# Side-chain swaps in a minibinder for a Bifidobacterium ABC transporter

Target, an ABC transporter from Bifidobacterium (possibly one domain of it): MLRLNNIMPLSKSSARVVEEKRVTGRLEFTCTFTLNDTADRPWAQEMTVDINVSLMGEHDNRAELMHAQNTYAVGFTEAADGASPEVTDAVWPYVRPDVVECFRTYGLPADAIPLHMMASGDDGSVEDAAVPV

Starting minibinder, 67 residues: MKYYAEKINEEFNEEEGYVEFRIKDEDGKVVYDSEKVILLKPADVEIEIDKDEDNLIVTYKIIFEVN

Computed backbone of the complex, before any changes:
Amino acid sequence: MLRLNNIMPLSKSSARVVEEKRVTGRLEFTCTFTLNDTADRPWAQEMTVDINVSLMGEHDNRAELMHAQNTYAVGFTEAADGASPEVTDAVWPYVRPDVVECFRTYGLPADAIPLHMMASGDDGSVEDAAVPV
Amino acid sequence: MKYYAEKINEEFNEEEGYVEFRIKDEDGKVVYDSEKVILLKPADVEIEIDKDEDNLIVTYKIIFEVN
């Protein structure tokens, strides 16, 4: 059974692309999770979280407002096979505060940063107890 | 290789809301049956899952309005 035992922030880098005092309109927030094995570290795996926020325009035009990359040393009960939904849900409670901080730092509205990416408490067993028809 | 997220339900109330997905592989096989993204405001949510060799890479796209 896969469980997160340890997580430690390694680096955070970010950049505001456009100076904007007030952001209004349609925004696209993307958050990409990548898991890699390490070779020369005291930790087995690293999670990379790539963040982009863009203001959407007409005809699918976008203006990038900010991009960021946060990296974390992660240790699971066994090495994970990649950034599966189960893995991303396990790390999200520790990643989310850094995403909120990043939005706040650059004056971006954090309203739609998800509380949970994949978990509603339905990690298998709760679904089996769902109300019968 | 690419997975497809199918939105199967969404519900929003005063406290929180969710968008629920079923994730399928290229052959239409269900890989994840019920996955919920929990939010405090309505948004368009997309999930993209790629498999590069043995690695899954998950991307969440959240599109929302700002006043």

The binder's fifth strand pairs backbone to backbone with the target strand running from Leu27 to Phe33. Its third strand lies along the target loop from Pro114 to Met118, and other side chains reach the helix at target Pro85. All structures and binding verdicts here come from computation, not experiment.

## p.Asn67Ala

Problem: The binder's terminal Asn67 only grazes target Thr24. Does its amide matter?

Solution: Predicted binding is essentially unchanged, so the starting design remains the current lead. Alanine grazes Thr24 too, suggesting the amide contributes little.

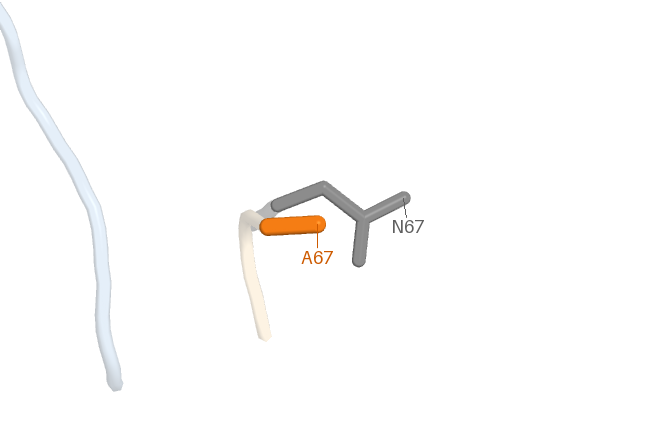
The p.Asn67Ala swap, with old side chain gray and new orange; target residues, blue in close-ups, are too distant to appear. These views use one predicted model apiece and draw its polar contacts as dashes; the text follows the consensus of the predictions, so the two can differ.

## p.Leu56Thr

Problem: Binder Leu56 rests on target Ser84 and makes a backbone hydrogen bond with Ala83. What does a smaller, polar residue do?

Solution: The prediction is level, and the current lead stays. Threonine leans on target Gly82 instead and keeps the backbone bond, which may be what counts.

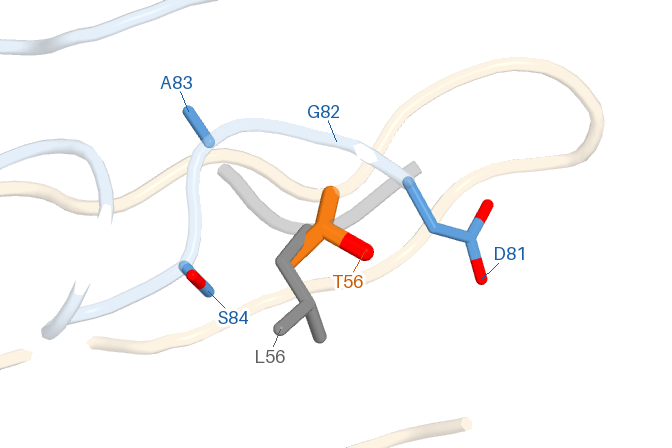
The p.Leu56Thr swap beside target Gly82, Ala83 and Ser84.

## p.Ile47Val/p.Ile62Val/p.Phe64His

Problem: Binder Ile47 has no steady target contact, Ile62 sits against target Phe29 and Pro114, and Phe64 against Leu27 and Ala112. How do smaller replacements fare?

Solution: The mutant ties in the prediction and is set aside. Val47 stays clear of the target, and Val62 keeps isoleucine's contacts. His64 trades packing on target Leu27 for a hydrogen bond to the Ala112 backbone, perhaps an even exchange.

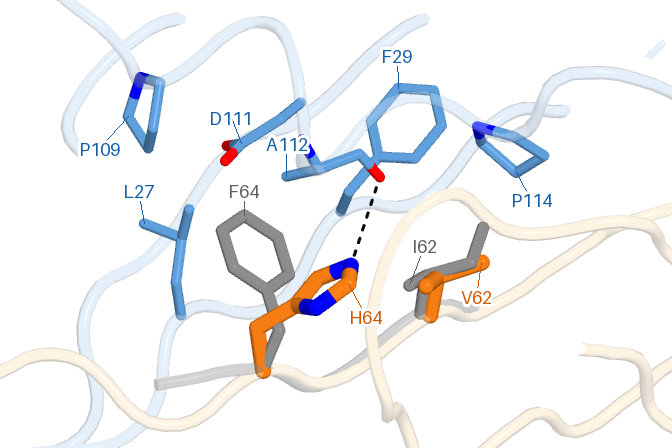
The p.Ile62Val/p.Phe64His swaps near target Leu27, Phe29, Ala112 and Pro114.

## p.Val37Leu/p.Ile62Lys

Problem: Binder Val37 and Ile62 both touch target Pro114, and Ile62 also meets Phe29. What follows from a longer residue at each?

Solution: The mutant comes out behind in the prediction and is dropped. The binder shifts, Leu37 loses steady contact, and Ile38 loses its backbone bonds to target Leu115 and His116. Lys62 bonds to the target Ala112 backbone but stops packing on Phe29. Charge may suit this nonpolar patch poorly, though either swap could be responsible.

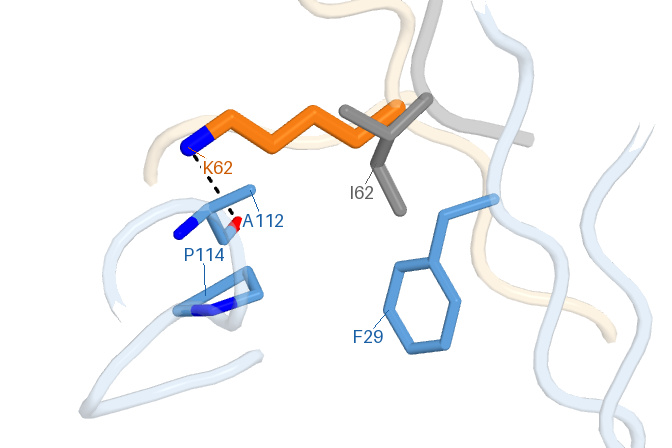
The p.Ile62Lys swap among target Phe29, Ala112 and Pro114.

## p.Tyr32Ile

Problem: Binder Tyr32 lies in a loop against target Pro85. What happens with an aliphatic side chain?

Solution: This swap is predicted to improve binding and gives the new current lead. Isoleucine still touches Pro85, while binder Ser34 gains contact with target Ser120 and Glu35 bonds to the Ala119 backbone, though near the like-charged Asp89. The benefit may come from these neighbors resettling.

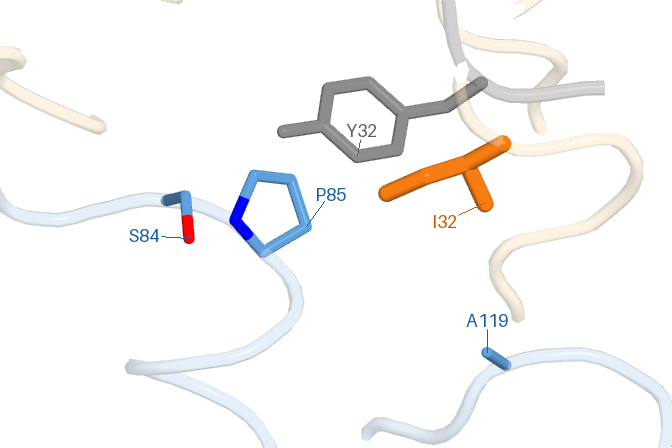
The p.Tyr32Ile swap near target Ser84, Pro85 and Ala119.

## p.Leu39Tyr/p.Ile57Tyr

Problem: Binder Leu39 packs against target Pro114, while Ile57 skims Thr32 to Thr34 and Ala83. How do two tyrosines fare?

Solution: The predicted effect is strongly negative, and both are discarded. Tyr39 merely brushes target Pro114 and Leu115, and Tyr57 hardly reaches Phe33 and Thr34. Lost packing on the proline is a plausible cause, but neither swap is isolated.

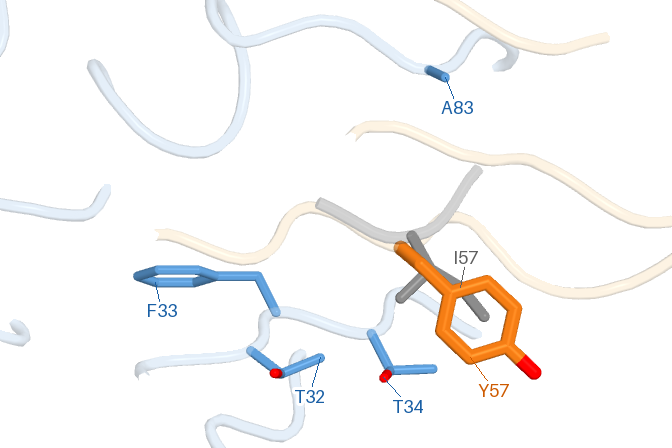
The p.Ile57Tyr swap beside target Thr32, Phe33, Thr34 and Ala83.

## p.Ile57Met

Problem: Binder Ile57 only skims the target around Thr34. Does a flexible side chain change things?

Solution: The predicted effect is neutral, so isoleucine stays. Methionine does settle onto target Thr34, but that contact seems worth little.

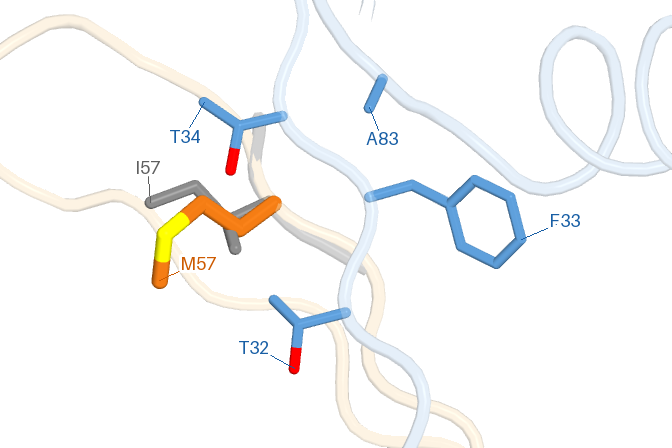
The p.Ile57Met swap near target Thr32, Phe33 and Thr34.

## p.Phe64Leu

Problem: Binder Phe64 covers target Leu27, Pro109 and Ala112. Is the ring needed?

Solution: Leucine draws level in the prediction and is not adopted. It loses target Pro109 but keeps Ala112 and both packing and backbone pairing with Leu27, apparently enough.

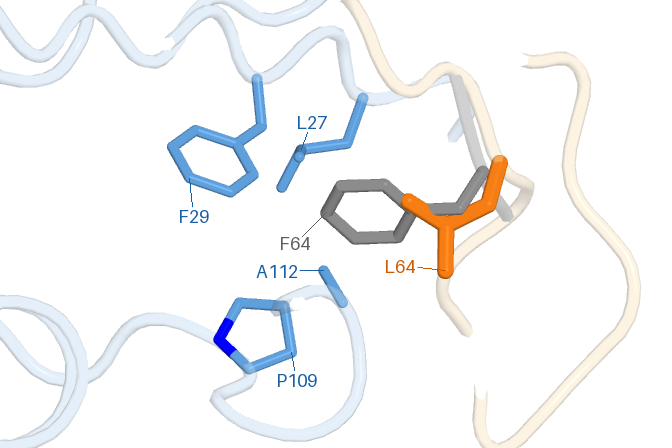
The p.Phe64Leu swap among target Leu27, Pro109 and Ala112.

## p.Lys36His

Problem: Binder Lys36 pairs with target Met118 through its backbone. Does the side chain matter?

Solution: Histidine is predicted to impair binding severely and is rejected. The backbone bond survives, although binder Lys61 loses its salt bridge to target Glu28. The local contacts do not explain so large a drop.

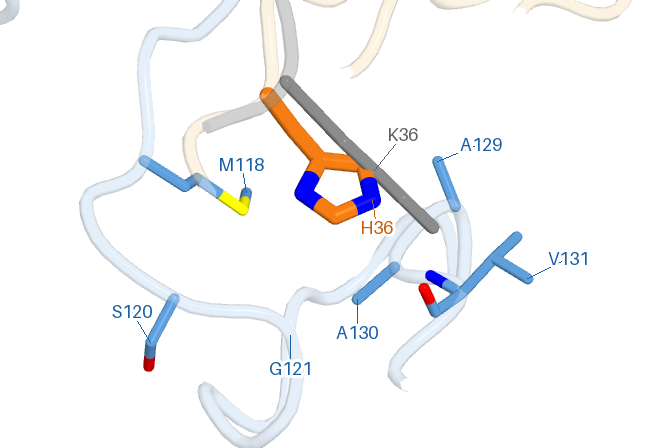
The p.Lys36His swap near target Met118, Ser120 and Gly121.

## p.Glu35Gln/p.Ile63Trp

Problem: Binder Glu35 touches target Pro85 and bonds to the Ala119 backbone, close to acidic Asp89. Ile63 lies across target Arg26, Glu28 and Met56. What do an amide and an indole bring?

Solution: Predicted binding holds steady, as does the current lead. Gln35 removes the like-charge pairing and bonds to the target Met118 backbone. Trp63 adds a hydrogen bond to target Glu28, but binder Lys61 loses its salt bridge there, possibly offsetting the gains.

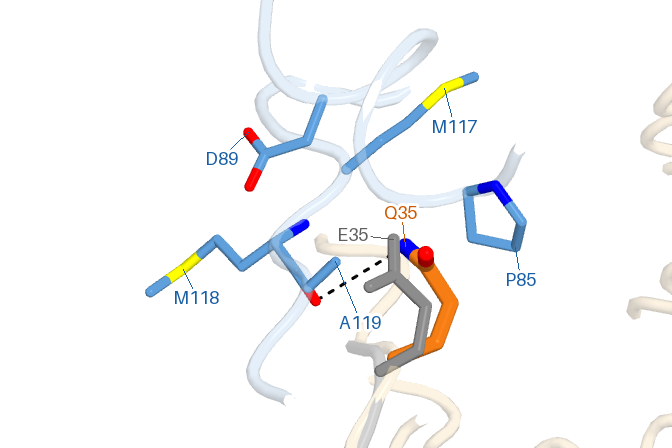
The p.Glu35Gln swap near target Pro85, Asp89, Met118 and Ala119.

## p.Ile49Phe/p.Tyr60Phe/p.Phe64Trp

Problem: Binder Ile49 touches target Pro85, Tyr60 hydrogen-bonds to Thr88 amid Phe33 and Met117, and Phe64 covers Leu27, Pro109 and Ala112. How does this aromatic trio fare?

Solution: It comes out behind in the prediction and goes no further. Phe49 leaves target Pro85 for Ala83 and Met118, and Trp64 exchanges Pro109 for Phe29. Phe60 lacks the hydroxyl that bonds to target Thr88, one possible cost among several.

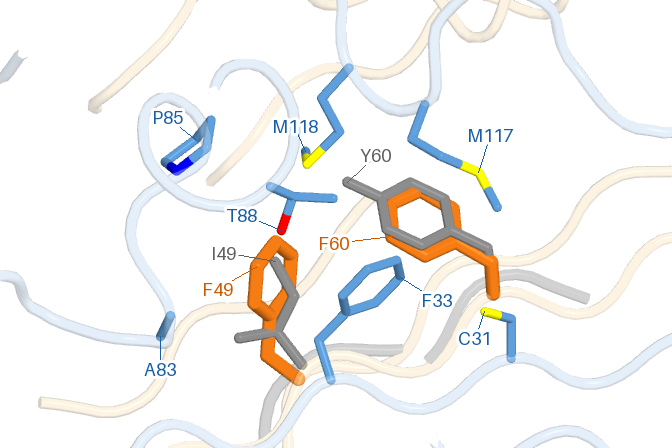
The p.Ile49Phe/p.Tyr60Phe swaps near target Phe33, Pro85, Thr88 and Met118.

## p.Lys36Arg/p.Ile49Leu/p.Ile62Val

Problem: Binder Lys36 pairs with the target Met118 backbone, Ile49 touches Pro85, and Ile62 meets Phe29 and Pro114. Do close chemical relatives make a difference?

Solution: No clear change is predicted, and none is kept. All three retain their contacts, probably because charge and nonpolar character are preserved.

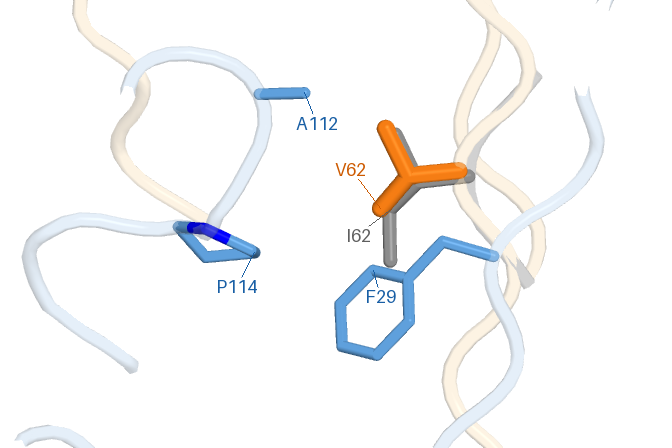
The p.Ile62Val swap among target Phe29, Ala112 and Pro114.

## p.Glu35Tyr/p.Val58Pro

Problem: Binder Glu35 sits by target Pro85, Asp89 and Ala119. Val58 touches target Ser84 and Thr88 and pairs with Phe33. What do rings do here?

Solution: The mutant matches the current lead in the prediction without replacing it. Tyr35 packs on target Pro85, Met117 and Ala119, and Pro58 on Phe33 and Ala83. Proline often disrupts strands, but the backbone bond persists, presumably through its carbonyl.

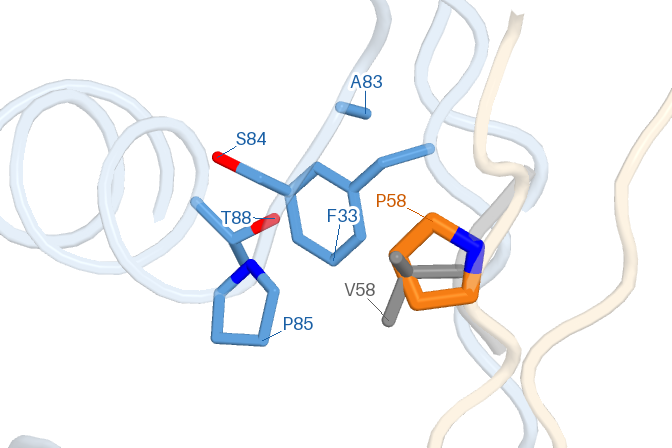
The p.Val58Pro swap near target Phe33, Ala83, Ser84 and Thr88.

## p.Phe64Trp/p.Val66Tyr/p.Asn67Ser

Problem: Binder Phe64 and Val66 share target Leu27 and Pro109, while Asn67 grazes Thr24. How does a remodelled tail fare?

Solution: The predicted effect is negligible, so the old tail stays. Trp64 hydrogen-bonds to target Asp111, Tyr66 reaches Val23, and Ser67 remains marginal. Backbone pairing is intact, which may explain the tolerance.

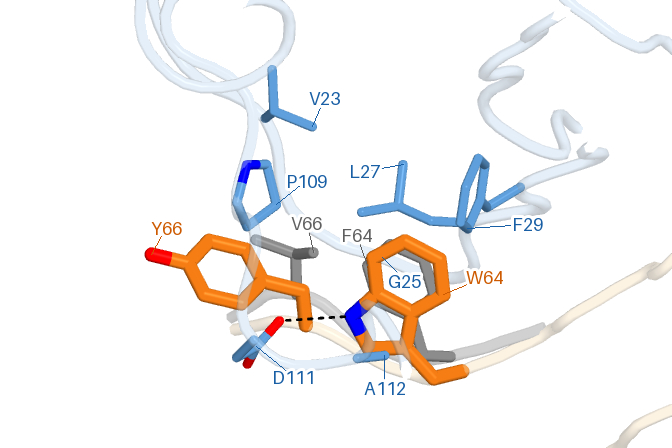
The p.Phe64Trp/p.Val66Tyr swaps near target Val23, Leu27, Pro109 and Asp111.

## p.Tyr3Trp/p.Glu35Gln/p.Lys41Arg

Problem: Binder Tyr3 has no steady target contact, Glu35 lies near target Asp89, and Lys41 forms a salt bridge with Asp111. What does changing all three do?

Solution: The mutant comes out ahead in the prediction and becomes the current lead. Trp3 makes no steady contact, Arg41 keeps the salt bridge, and Gln35 bonds to the backbone of target Met117 and Met118. Relief of charge repulsion may help, but Gln35 brought no gain alongside Trp63, so the credit cannot be assigned.

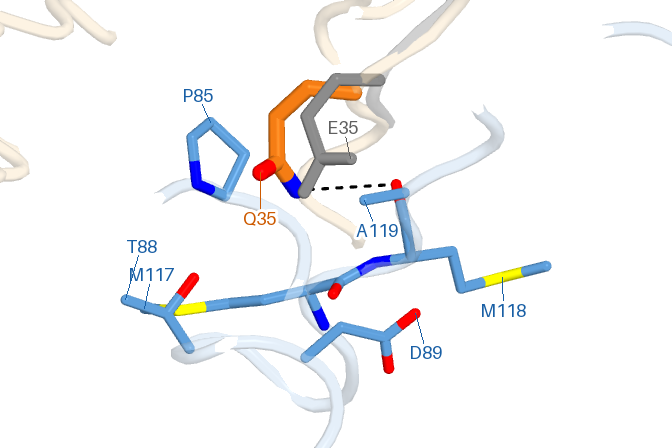
The p.Glu35Gln swap near target Pro85, Asp89, Met117 and Met118.

## p.Ile32Tyr/p.Ile63Trp

Problem: Binder Ile32 now touches target Pro85 and Glu86, and Ile63 spans Arg26, Glu28 and Met56. How do aromatics fare in this setting?

Solution: The predicted effect is positive, and both swaps enter the current lead. Tyr32 adds a hydrogen bond to target Ser84 and packing on Met118, while Trp63 bonds to Glu28. Binder Trp3 now reaches target Pro85, and Ile23 reaches Met118. Isoleucine was favored at 32 earlier, so the preference may depend on surrounding residues, or Trp63 may supply the gain.

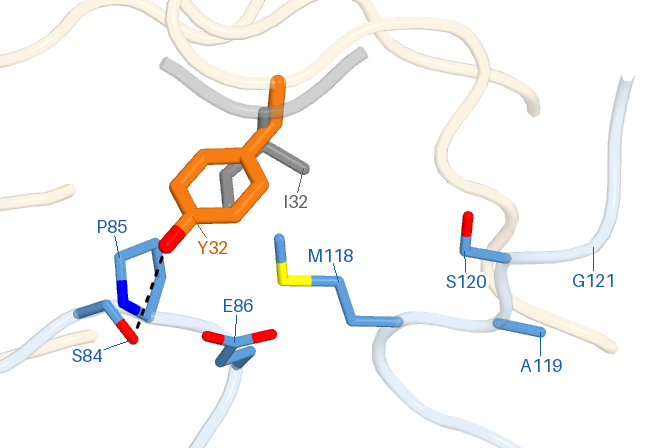
The p.Ile32Tyr swap near target Ser84, Pro85, Glu86 and Met118.

## p.Gln35Ile

Problem: Binder Gln35 now rests on target Met118. What does a branched, nonpolar residue do?

Solution: Isoleucine is predicted to impair binding, so glutamine stays. Ile35 moves to target Pro85 and Ala119, while binder Trp3 loses Pro85 and Ile23 loses Met118. Since tyrosine was tolerated here in an earlier pair, branching may be more disruptive than nonpolar surface itself.

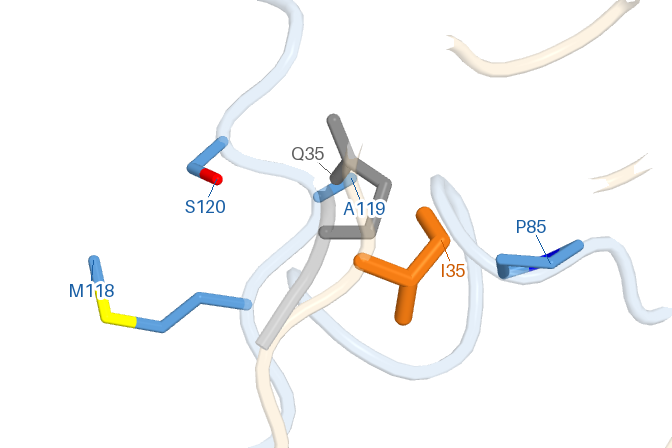
The p.Gln35Ile swap near target Pro85, Met118 and Ala119.

## p.Asp54Asn

Problem: Binder Asp54 barely reaches target Leu35 and Asp37. Does removing its charge matter?

Solution: The prediction hardly moves, and aspartate is retained. Asparagine also only brushes the target, so any repulsion from Asp37 is probably weak.

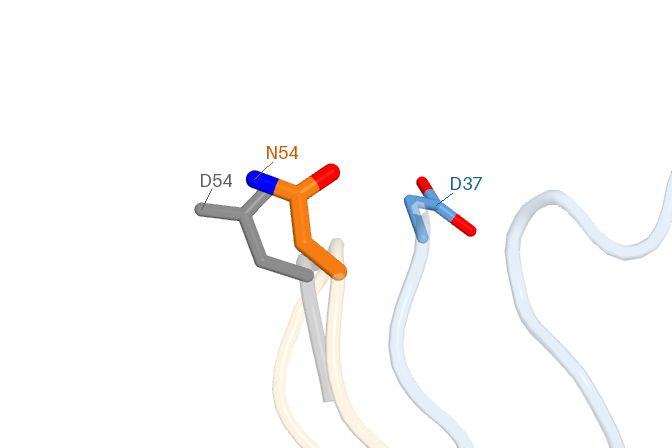
The p.Asp54Asn swap beside target Asp37.

## What this target wants

The best design is p.Tyr3Trp/p.Glu35Gln/p.Lys41Arg/p.Ile63Trp relative to the start, with Tyr32 restored. It comes out far ahead of the start in the prediction, with a confidently modelled interface.

Final sequence: MKWYAEKINEEFNEEEGYVEFRIKDEDGKVVYDSQKVILLRPADVEIEIDKDEDNLIVTYKIWFEVN

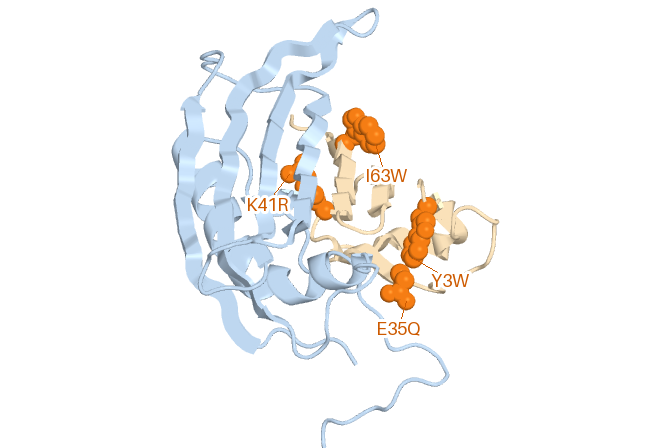
The final complex, with target pale blue, binder pale orange and side chains differing from the start as orange spheres.

The predictions favor preserving backbone pairing through binder positions 56 to 66 and 36 to 38. Around target Pro114, they favor aliphatic residues: Val37, Leu39, and isoleucine or valine at 62. Binder Tyr60 supplies a ring and a hydroxyl for target Thr88, while a basic residue at 41 meets target Asp111, and Asp44 and Glu65 meet target Arg26.

Near target Pro85 and Met118, the favored binder combination is Trp3, Tyr32 and Gln35, with Trp63 across the interface at target Glu28. Binder positions 54, 64 and 67 appear tolerant.

The predictions argue against histidine at binder position 36, where lysine or arginine serves, and against isoleucine at 35. They also disfavor Leu37 with Lys62, Tyr39 with Tyr57, and Phe49 with Phe60 and Trp64, though only as combinations.